Designing an antibody against an RHS repeat protein

The target is an RHS repeat domain-containing protein from Gallibacterium anatis, possibly just one domain of it. The binding site spreads over several strands and their connecting loops, and mixes hydrophobic, polar and charged side chains.

Target sequence: MKRTFADGSTVKMERNSLGQLLSQTDSAGRTTAYRYNELGQITQISIGEQKQLFEYNDKGYLITQIDA

Starting antibody variable domains: VH: EVQLVESGGGLVQPGGSLRLSCAASGFPLYLYEMSWVRQAPGKGLEWVSVIYLGGITDYADSVKGRFTISRHNSKNTLYLQMNSLRAEDTAVYYCARNPLQYDVWGQGTTVTVSS VL: DIVMTQSPSFLSASVGDRVTITCRASQGIDSKLAWYQQKPGKAPKLLIYAASSLHSGVPSRFSGSGSGTEFTLTISSLQPEDFATYYCQQFYGEPPWTFGQGTKLEIK

A model of the two together, with the target as the first chain:
């Protein structure tokens, strides 16, 4: 799905059937990807080789964020 | 637990400005798409603005150029700056979280634009 | 913009009734539709997402169906706490993500 904003910039967005964003690709072709747990919380954000990991406790609070 | 609380509504004259705040607790705001949705008195719901993951923004045509959505990640707070207000902007304004359509809403804050 | 039309706009029903509310989109939206319940003075509450998926904590008497342009919300046995206004919303593609005009469900 492509978004074009008033300033002419564009972003391509891919979503799953639940509406969760799976990826964004900017006009330069750089893609950010997202992964989710069963509760719909983001567990990973990736840009190229770079990853951020996210962990949650049983109550749903963010307890860990790791830049890899 | 997971909660959104709006504030900053009030009575303002046409042409005036107002900034709404939406404080989030129980989740990190920057990991979610966030929207403002409004409801004029006795009317239905109207989408106003979104801030996407990564910070890109979009607006309804009726508010484009007058309203600005933003967030402050360390304060875990979403904002709506409303300029050049008109009578038709009179509404209850809600912030809403969008991981699976709007699953969490605030209680709303009322904006009244009147001479 | 995608226009969402709900029918009926107003419904009077008795506790225990089966009620059905329809939402029609002006173009195909796949299953990208949510249903909300709103009581006076309160924020909307999500009932159904992705046309047919029941949101956590919502009673099983609520169900959603449909795809494309025609969608329904069904309450299998109406309870006193179900008297409210109901809205559908599409989230297909680019905003604006529009709502139906609402269906007010009142006790007979």
């Amino acid at each position: 799905m492509k978004r074009t904003f008033a300033d002419g910039s564009t972003v391509k967005m891919e979503r799953n059937s639940l509406g969760q964003l799976l990826s964004q690709t900017d006009s330069a072709g750089r893609t950010t990807a997202y992964r989710y747990n069963e509760l719909g919380q983001i567990t990973q954000i990736s840009i190229g080789e770079q990853k951020q990991l996210f962990e949650y406790n049983d109550k749903g609070y963010l307890i860990t964020q790791i830049d890899a | 637990e997971v909660q959104l609380v709006e504030s900053g509504g009030g009575l303002v004259q046409p042409g005036g400005s107002l900034r709404l705040s939406c404080a989030a607790s129980g989740f990190p705001l920057y990991l979610y798409e966030m929207s403002w949705v409004r409801q004029a008195p006795g009317k239905g719901l109207e989408w106003v603005s979104v801030i996407y993951l990564g910070g890109i923004t979009d607006y309804a045509d009726s508010v484009k150029g007058r309203f600005t959505i933003s967030r402050h990640n360390s304060k875990n707070t979403l904002y709506l700056q409303m300029n050049s207000l008109r009578a038709e902007d009179t509404a209850v304004y809600y912030c809403a979280r969008n991981p699976l359509q709007y699953d969490v809403w605030g209680q709303g804050t009322t904006v009244t634009v009147s001479s | 913009d995608i226009v969402m039309t709900q029918s009926p706009s107003f419904l009077s029903a008795s506790v225990g009734d089966r009620v059905t509310i329809t939402c029609r989109a002006s173009q195909g939206i796949d299953s990208k539709l949510a249903w909300y319940q709103q009581k006076p003075g309160k924020a909307p509450k999500l009932l159904i997402y992705a046309a047919s998926s029941l949101h956590s904590g919502v009673p099983s008497r609520f169900s959603g169906s449909g795809s494309g342009t025609e969608f329904t919300l069904t309450i299998s046995s109406l309870q006193p706490e179900d008297f409210a206004t109901y809205y559908c919303q599409q989230f297909y593609g680019e905003p604006p993500w529009t709502f139906g005009q609402g269906t007010k469900l009142e006790i007979k």

All structures and binding effects here are computational estimates that still await experimental testing. Numbering runs sequentially along each chain, not by an antibody scheme. Antibody residues are marked heavy-chain or light-chain, and all others belong to the target. Each step modifies the incumbent, the best design so far.

Q: Heavy-chain Leu53 rests against the target's Tyr34 and Ile42. What happens on changing leucine 53 to phenylalanine?

A: Predicted binding is weaker, and the starting design stays. The variant has no reliable placement on the target, so we can only suspect that a rigid ring fits poorly here.

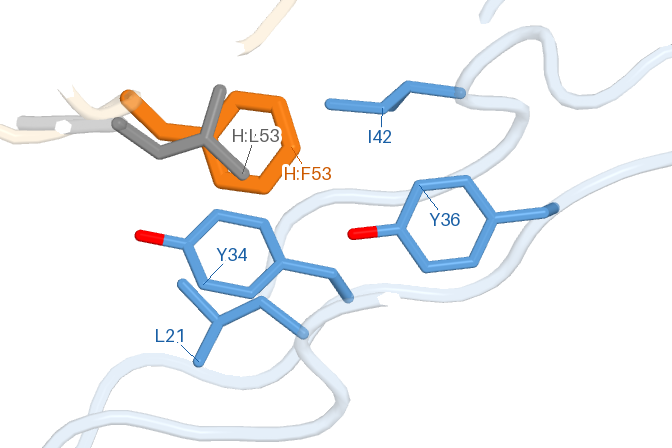
Heavy-chain leucine 53 to phenylalanine near Tyr34 and Ile42, with the old side chain gray, the new one orange and target residues blue. Dashes in these pictures mark polar contacts in a single prediction; only those that persist from model to model count as bonds in the text.

Q: Light-chain Phe91 has no consistent target contact. What about phenylalanine 91 to tyrosine?

A: The predicted effect is positive, and this becomes the incumbent. The tyrosine only grazes Leu18, while heavy-chain Leu100 loses its packing there. These contacts do not explain the gain.

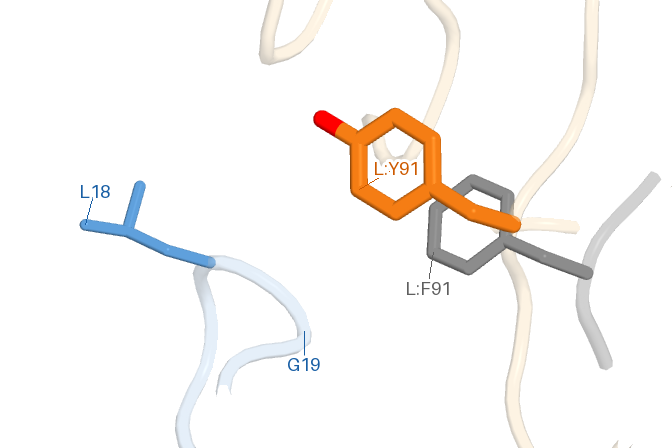
Light-chain phenylalanine 91 to tyrosine, with the target's Leu18 and Gly19.

Q: Heavy-chain Leu31 lies against Phe54. How does leucine 31 to tryptophan fare?

A: Predicted binding is much weaker, and we drop the change. No dependable bound arrangement emerges. Tryptophan may be too bulky for this hydrophobic spot.

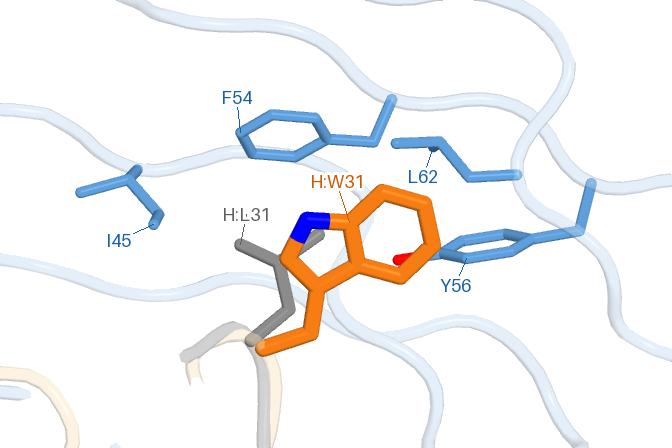
Heavy-chain leucine 31 to tryptophan, overlaid on the earlier pose near Phe54 and Leu62.

Q: Heavy-chain Leu31 meets Phe54, and heavy-chain Tyr52 meets Met13. Suppose we change both, leucine 31 to methionine and tyrosine 52 to threonine?

A: The pair is predicted to diminish binding sharply and is discarded. The placement is again uncertain, and we cannot divide the blame between the changes.

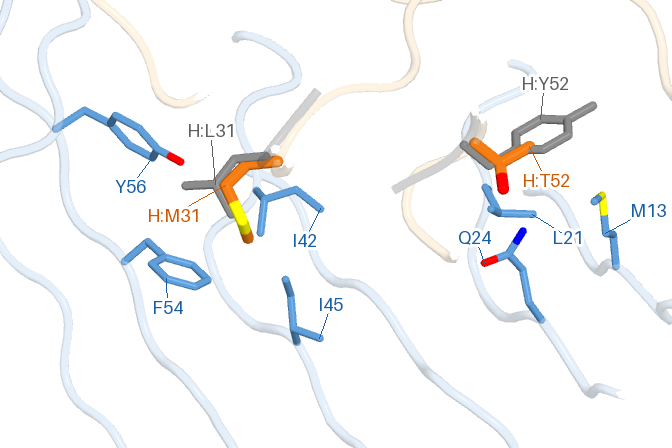
Heavy-chain leucine 31 to methionine and tyrosine 52 to threonine, overlaid on the earlier pose near Phe54 and Met13.

Q: Heavy-chain Gly26 brushes Gly60 and Tyr61, while heavy-chain Tyr102 makes no lasting contact. What follows from glycine 26 to valine with tyrosine 102 to arginine?

A: Predicted binding is much stronger, and both changes carry forward. The valine packs against Gly60 and Tyr61, and the arginine against Leu39. Heavy-chain Leu100 gains contact with Gly19, and heavy-chain Gln101 settles against Gly40, hydrogen bonding to its backbone. Fuller coverage of the target's loops probably helps, though neither change can be credited alone.

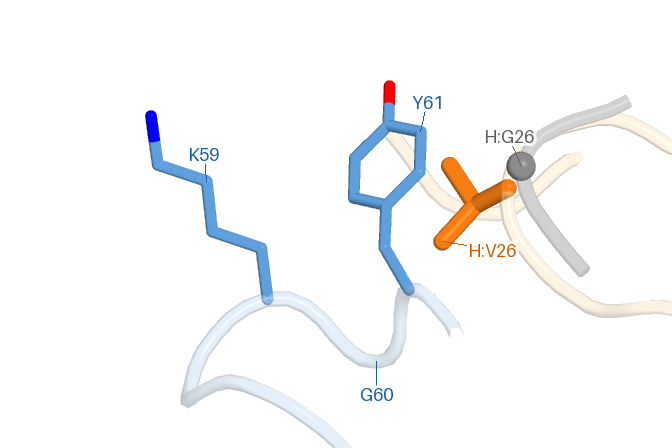
Heavy-chain glycine 26 to valine, with the target's Lys59, Gly60 and Tyr61.

Q: Heavy-chain Leu100 now touches Leu18, Gly19 and Gln20. What does leucine 100 to proline do?

A: The predicted effect is roughly neutral, so the incumbent stands. Proline keeps only Gly19, which light-chain Tyr91 now also touches, and heavy-chain Leu31 and Gln101 lose some packing. Proline's rigidity might offset those losses.

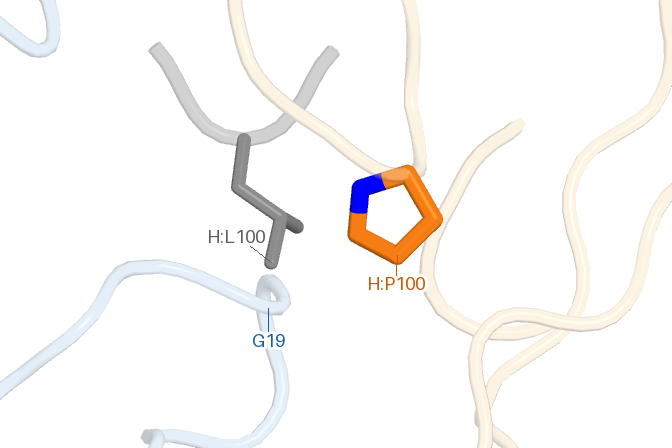
Heavy-chain leucine 100 to proline beside Gly19, with the old binder overlaid on the new pose.

Q: Heavy-chain Ile56 sits on Phe5 and Val11. Where does isoleucine 56 to tyrosine take us?

A: It is predicted to boost binding, and we keep it. The ring holds both contacts and reaches Met13 and Gln24, probably because a broad side chain suits this face of the strands. Heavy-chain Lys64 also no longer lies near the like-charged Arg3, which may help, although contacts with Leu62 and Ser17 are lost.

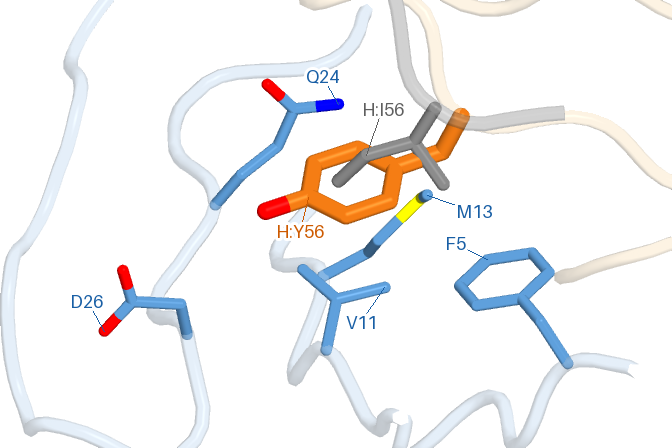
Heavy-chain isoleucine 56 to tyrosine, with the target's Phe5, Val11, Met13 and Gln24.

Q: Light-chain Tyr91 just skims Leu18. What comes of tyrosine 91 to glutamine?

A: The predicted effect is negative, and tyrosine stays. Glutamine finds no stable contact, and light-chain Glu94 switches its salt bridge from Arg15 to Arg3. Since tyrosine also outperforms phenylalanine, its ring and hydroxyl together may help position the antibody's loops.

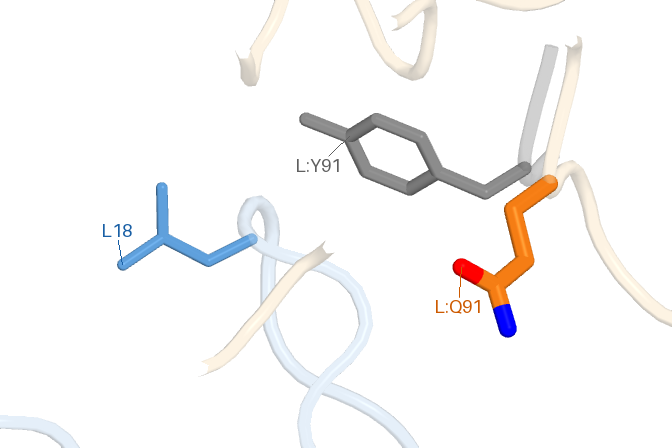
Light-chain tyrosine 91 to glutamine, with the target's Leu18.

Q: The backbone of heavy-chain Gly54 hydrogen bonds to Tyr34. What if we change glycine 54 to leucine?

A: Predicted binding weakens, so glycine remains. The leucine packs against Gln24 and Thr32, but the bond to Tyr34 disappears. Neighbouring heavy-chain Leu53 loses Leu21, Tyr36 and its backbone hydrogen bond to Gln24. A side chain here seems to displace the loop.

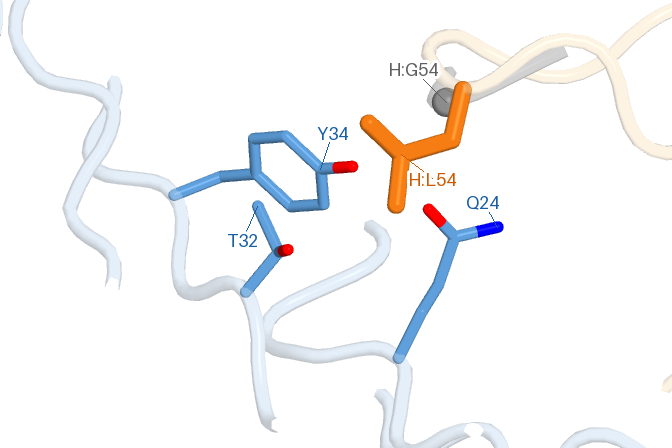
Heavy-chain glycine 54 to leucine, with the target's Gln24, Thr32 and Tyr34.

Q: Heavy-chain Asp58 forms a salt bridge with Arg3. How about aspartate 58 to tyrosine?

A: This is predicted to diminish binding and is set aside. The ring lies against Arg3 and Phe5, while heavy-chain Tyr56 loses Met13 and heavy-chain Leu31 loses Ile42. The new packing apparently cannot repay those losses and the missing charge pair.

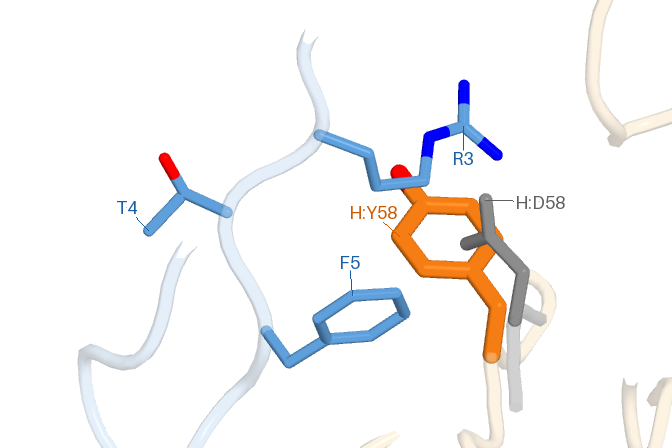
Heavy-chain aspartate 58 to tyrosine, with the target's Arg3 and Phe5.

Q: Heavy-chain Tyr52 packs against Met13. What is the effect of tyrosine 52 to leucine?

A: Predicted binding is weaker, and the incumbent holds. Leucine still touches Met13, and the light chain even gains contacts with Arg15 and Ser17, so the contacts leave the decline unexplained. Perhaps the ring fills the space better.

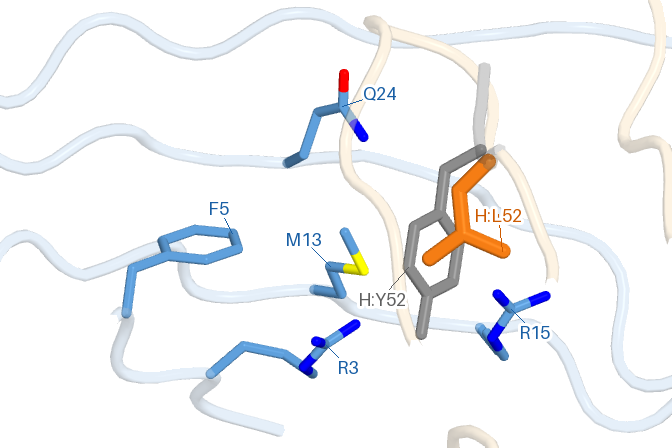
Heavy-chain tyrosine 52 to leucine, with the target's Met13 and Arg15.

Q: Heavy-chain Val26 covers Gly60 and Tyr61, and heavy-chain Tyr30 hydrogen bonds to Gln65. What do valine 26 to tryptophan and tyrosine 30 to valine do together?

A: Their predicted effect is negative, and neither is kept. The tryptophan retains only Tyr61, and the new valine has no regular partner. Either loss could be responsible, and new hydrogen bonds to Tyr61 and Ser17 elsewhere apparently fail to compensate.

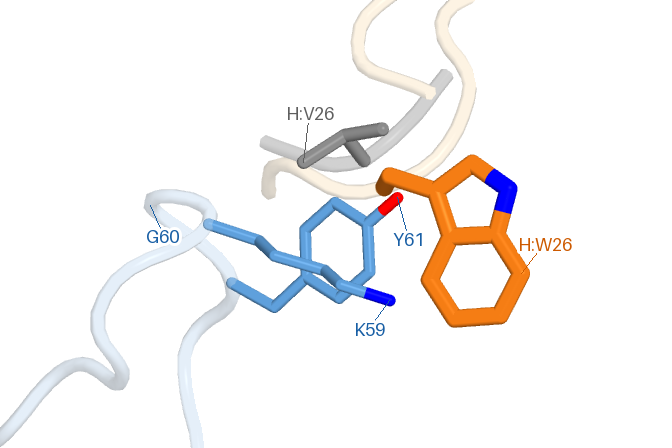
Heavy-chain valine 26 to tryptophan, with the target's Gly60 and Tyr61.

Q: Light-chain Ala50 makes glancing contact with Leu18. What happens with alanine 50 to tyrosine?

A: Predicted binding is essentially unchanged, so alanine stays. The tyrosine packs against Ser17 and Leu18, but light-chain Lys32 loses Gly19. One contact may simply be traded for another.

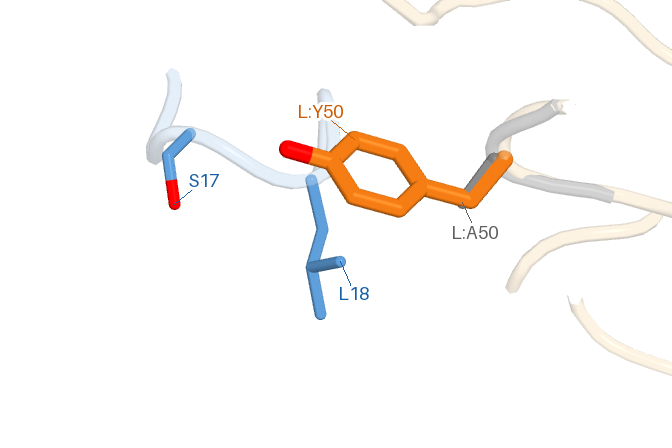
Light-chain alanine 50 to tyrosine, with the target's Ser17 and Leu18.

Q: Heavy-chain Leu100 at this step rests on Gly19 and Gln20. How does leucine 100 to asparagine compare?

A: The predicted effect is negative, and we keep leucine. Asparagine preserves both contacts and hydrogen bonds to both residues. Further contacts appear elsewhere, but heavy-chain Leu53 loses Tyr36 and heavy-chain Tyr56 loses Met13. Burying an amide costs it its bonds to water, which may explain why nonpolar leucine and proline both do better.

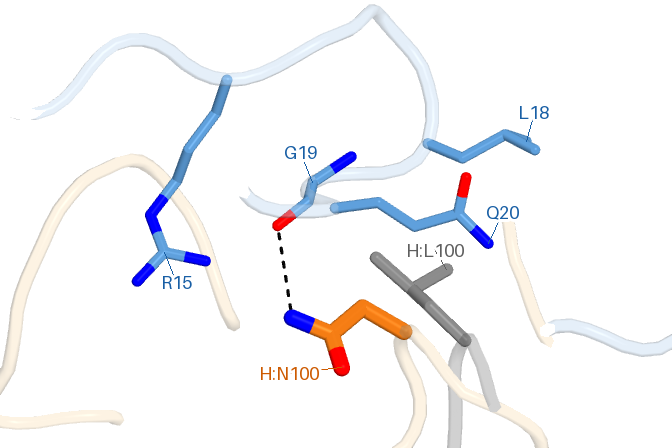
Heavy-chain leucine 100 to asparagine, with the target's Gly19 and Gln20.

Q: Consider again heavy-chain Gly54, with its backbone bond to Tyr34. What about glycine 54 to glutamine?

A: Predicted binding is weaker, and the change is dropped. Like leucine, glutamine meets Gln24 and Thr32, gives up Tyr34 and costs heavy-chain Leu53 the same contacts. Polar and nonpolar replacements behave alike, suggesting that the loop needs glycine's small size or backbone freedom.

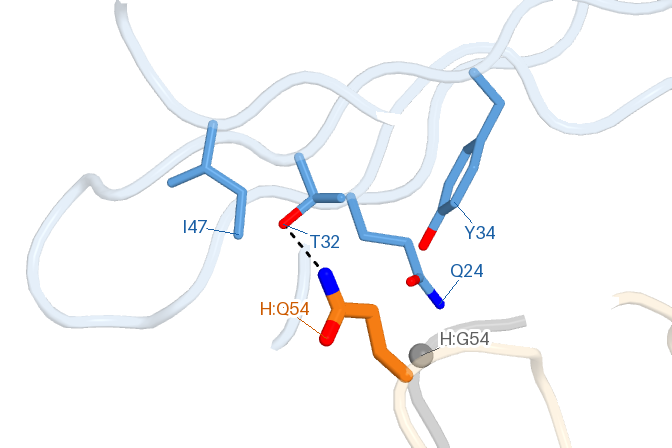
Heavy-chain glycine 54 to glutamine, with the target's Gln24, Thr32 and Tyr34.

Q: Heavy-chain Tyr56 spans Phe5, Val11, Met13 and Gln24. What follows from tyrosine 56 to asparagine?

A: It is predicted to diminish binding greatly, so tyrosine remains. Asparagine keeps Phe5 and hydrogen bonds to Ser9 but abandons the rest, and heavy-chain Leu53 and Leu31 lose contacts too. Taken with isoleucine, this suggests that the patch rewards broad hydrophobic coverage.

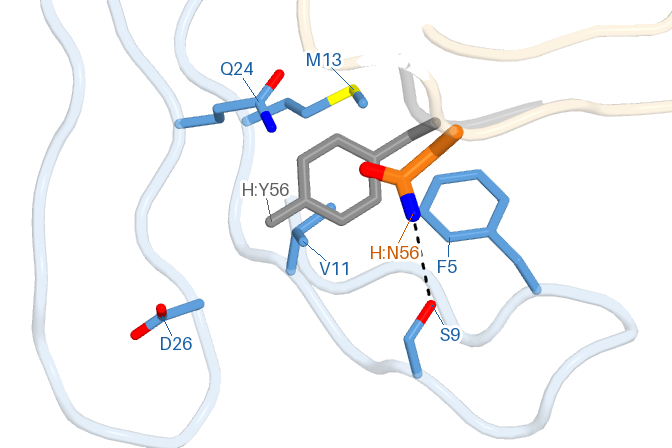
Heavy-chain tyrosine 56 to asparagine, with the target's Phe5, Ser9, Val11 and Met13.

Q: Heavy-chain Leu31 now nestles against Ile42 and Phe54. Suppose we change leucine 31 to glutamate?

A: The predicted effect is strongly negative, and leucine stays. The variant cannot be placed reliably. A charge among hydrophobic residues is probably costly, and the tryptophan result suggests that size matters too.

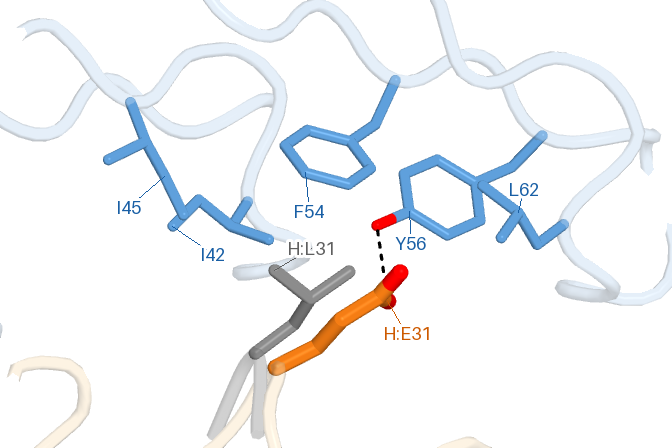
Heavy-chain leucine 31 to glutamate, with the target's Ile42, Phe54 and Leu62.

Q: Light-chain Lys32 lies along Leu18 and Gly19. What does lysine 32 to glutamate do?

A: Predicted binding is far weaker, and lysine is retained. Glutamate only brushes the loop from Asn16 to Gly19, and light-chain Glu94 again swaps Arg15 for Arg3. Lysine's longer hydrocarbon stem probably supplies useful packing, though the charge reversal may also matter.

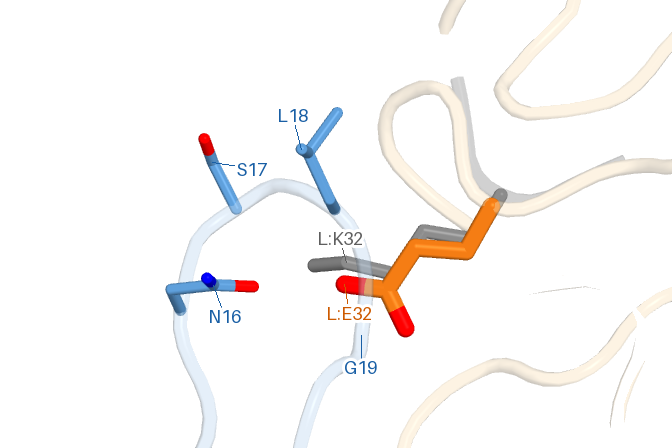
Light-chain lysine 32 to glutamate, with the target's Asn16 through Gly19.

The best design overall is the one from step 7. It carries light-chain phenylalanine 91 to tyrosine, plus heavy-chain glycine 26 to valine, tyrosine 102 to arginine and isoleucine 56 to tyrosine. Its interface is modelled with confidence, and its predicted binding is much stronger than at the start.

Final sequences: VH: EVQLVESGGGLVQPGGSLRLSCAASVFPLYLYEMSWVRQAPGKGLEWVSVIYLGGYTDYADSVKGRFTISRHNSKNTLYLQMNSLRAEDTAVYYCARNPLQRDVWGQGTTVTVSS VL: DIVMTQSPSFLSASVGDRVTITCRASQGIDSKLAWYQQKPGKAPKLLIYAASSLHSGVPSRFSGSGSGTEFTLTISSLQPEDFATYYCQQYYGEPPWTFGQGTKLEIK

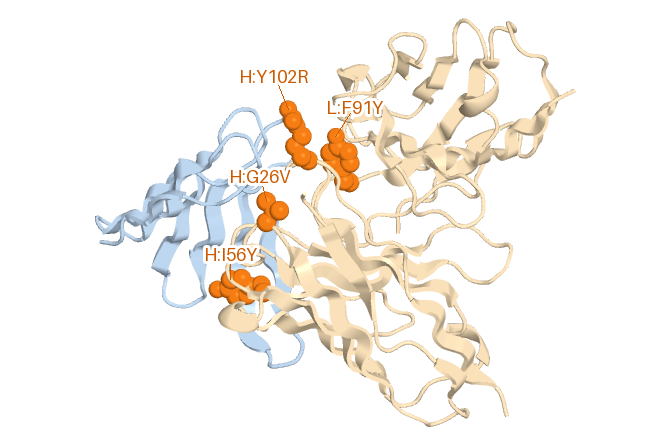
The final complex, with the target pale blue, the antibody pale orange and side chains that differ from the start as orange spheres.

What does this target want from a binder? On its strands, the predictions favor well-fitted hydrophobic side chains: heavy-chain Leu31 against Ile42 and Phe54, heavy-chain Leu53 among Leu21, Tyr34, Tyr36 and Ile42, and aromatic heavy-chain Tyr52 and Tyr56 over the patch around Met13. They also favor glycine at heavy-chain 54 and an acid at heavy-chain 58 facing Arg3. Heavy-chain Glu33 and light-chain Glu94 pair with Arg15, though neither is changed directly.

Around the target's loops, the predictions favor heavy-chain Val26 and Arg102 as a pair, a nonpolar residue at heavy-chain 100, and light-chain Lys32 and Tyr91. They disfavor large rings at heavy-chain 31 and 53, side chains at heavy-chain 54, and polar replacements that trade hydrophobic packing for hydrogen bonds.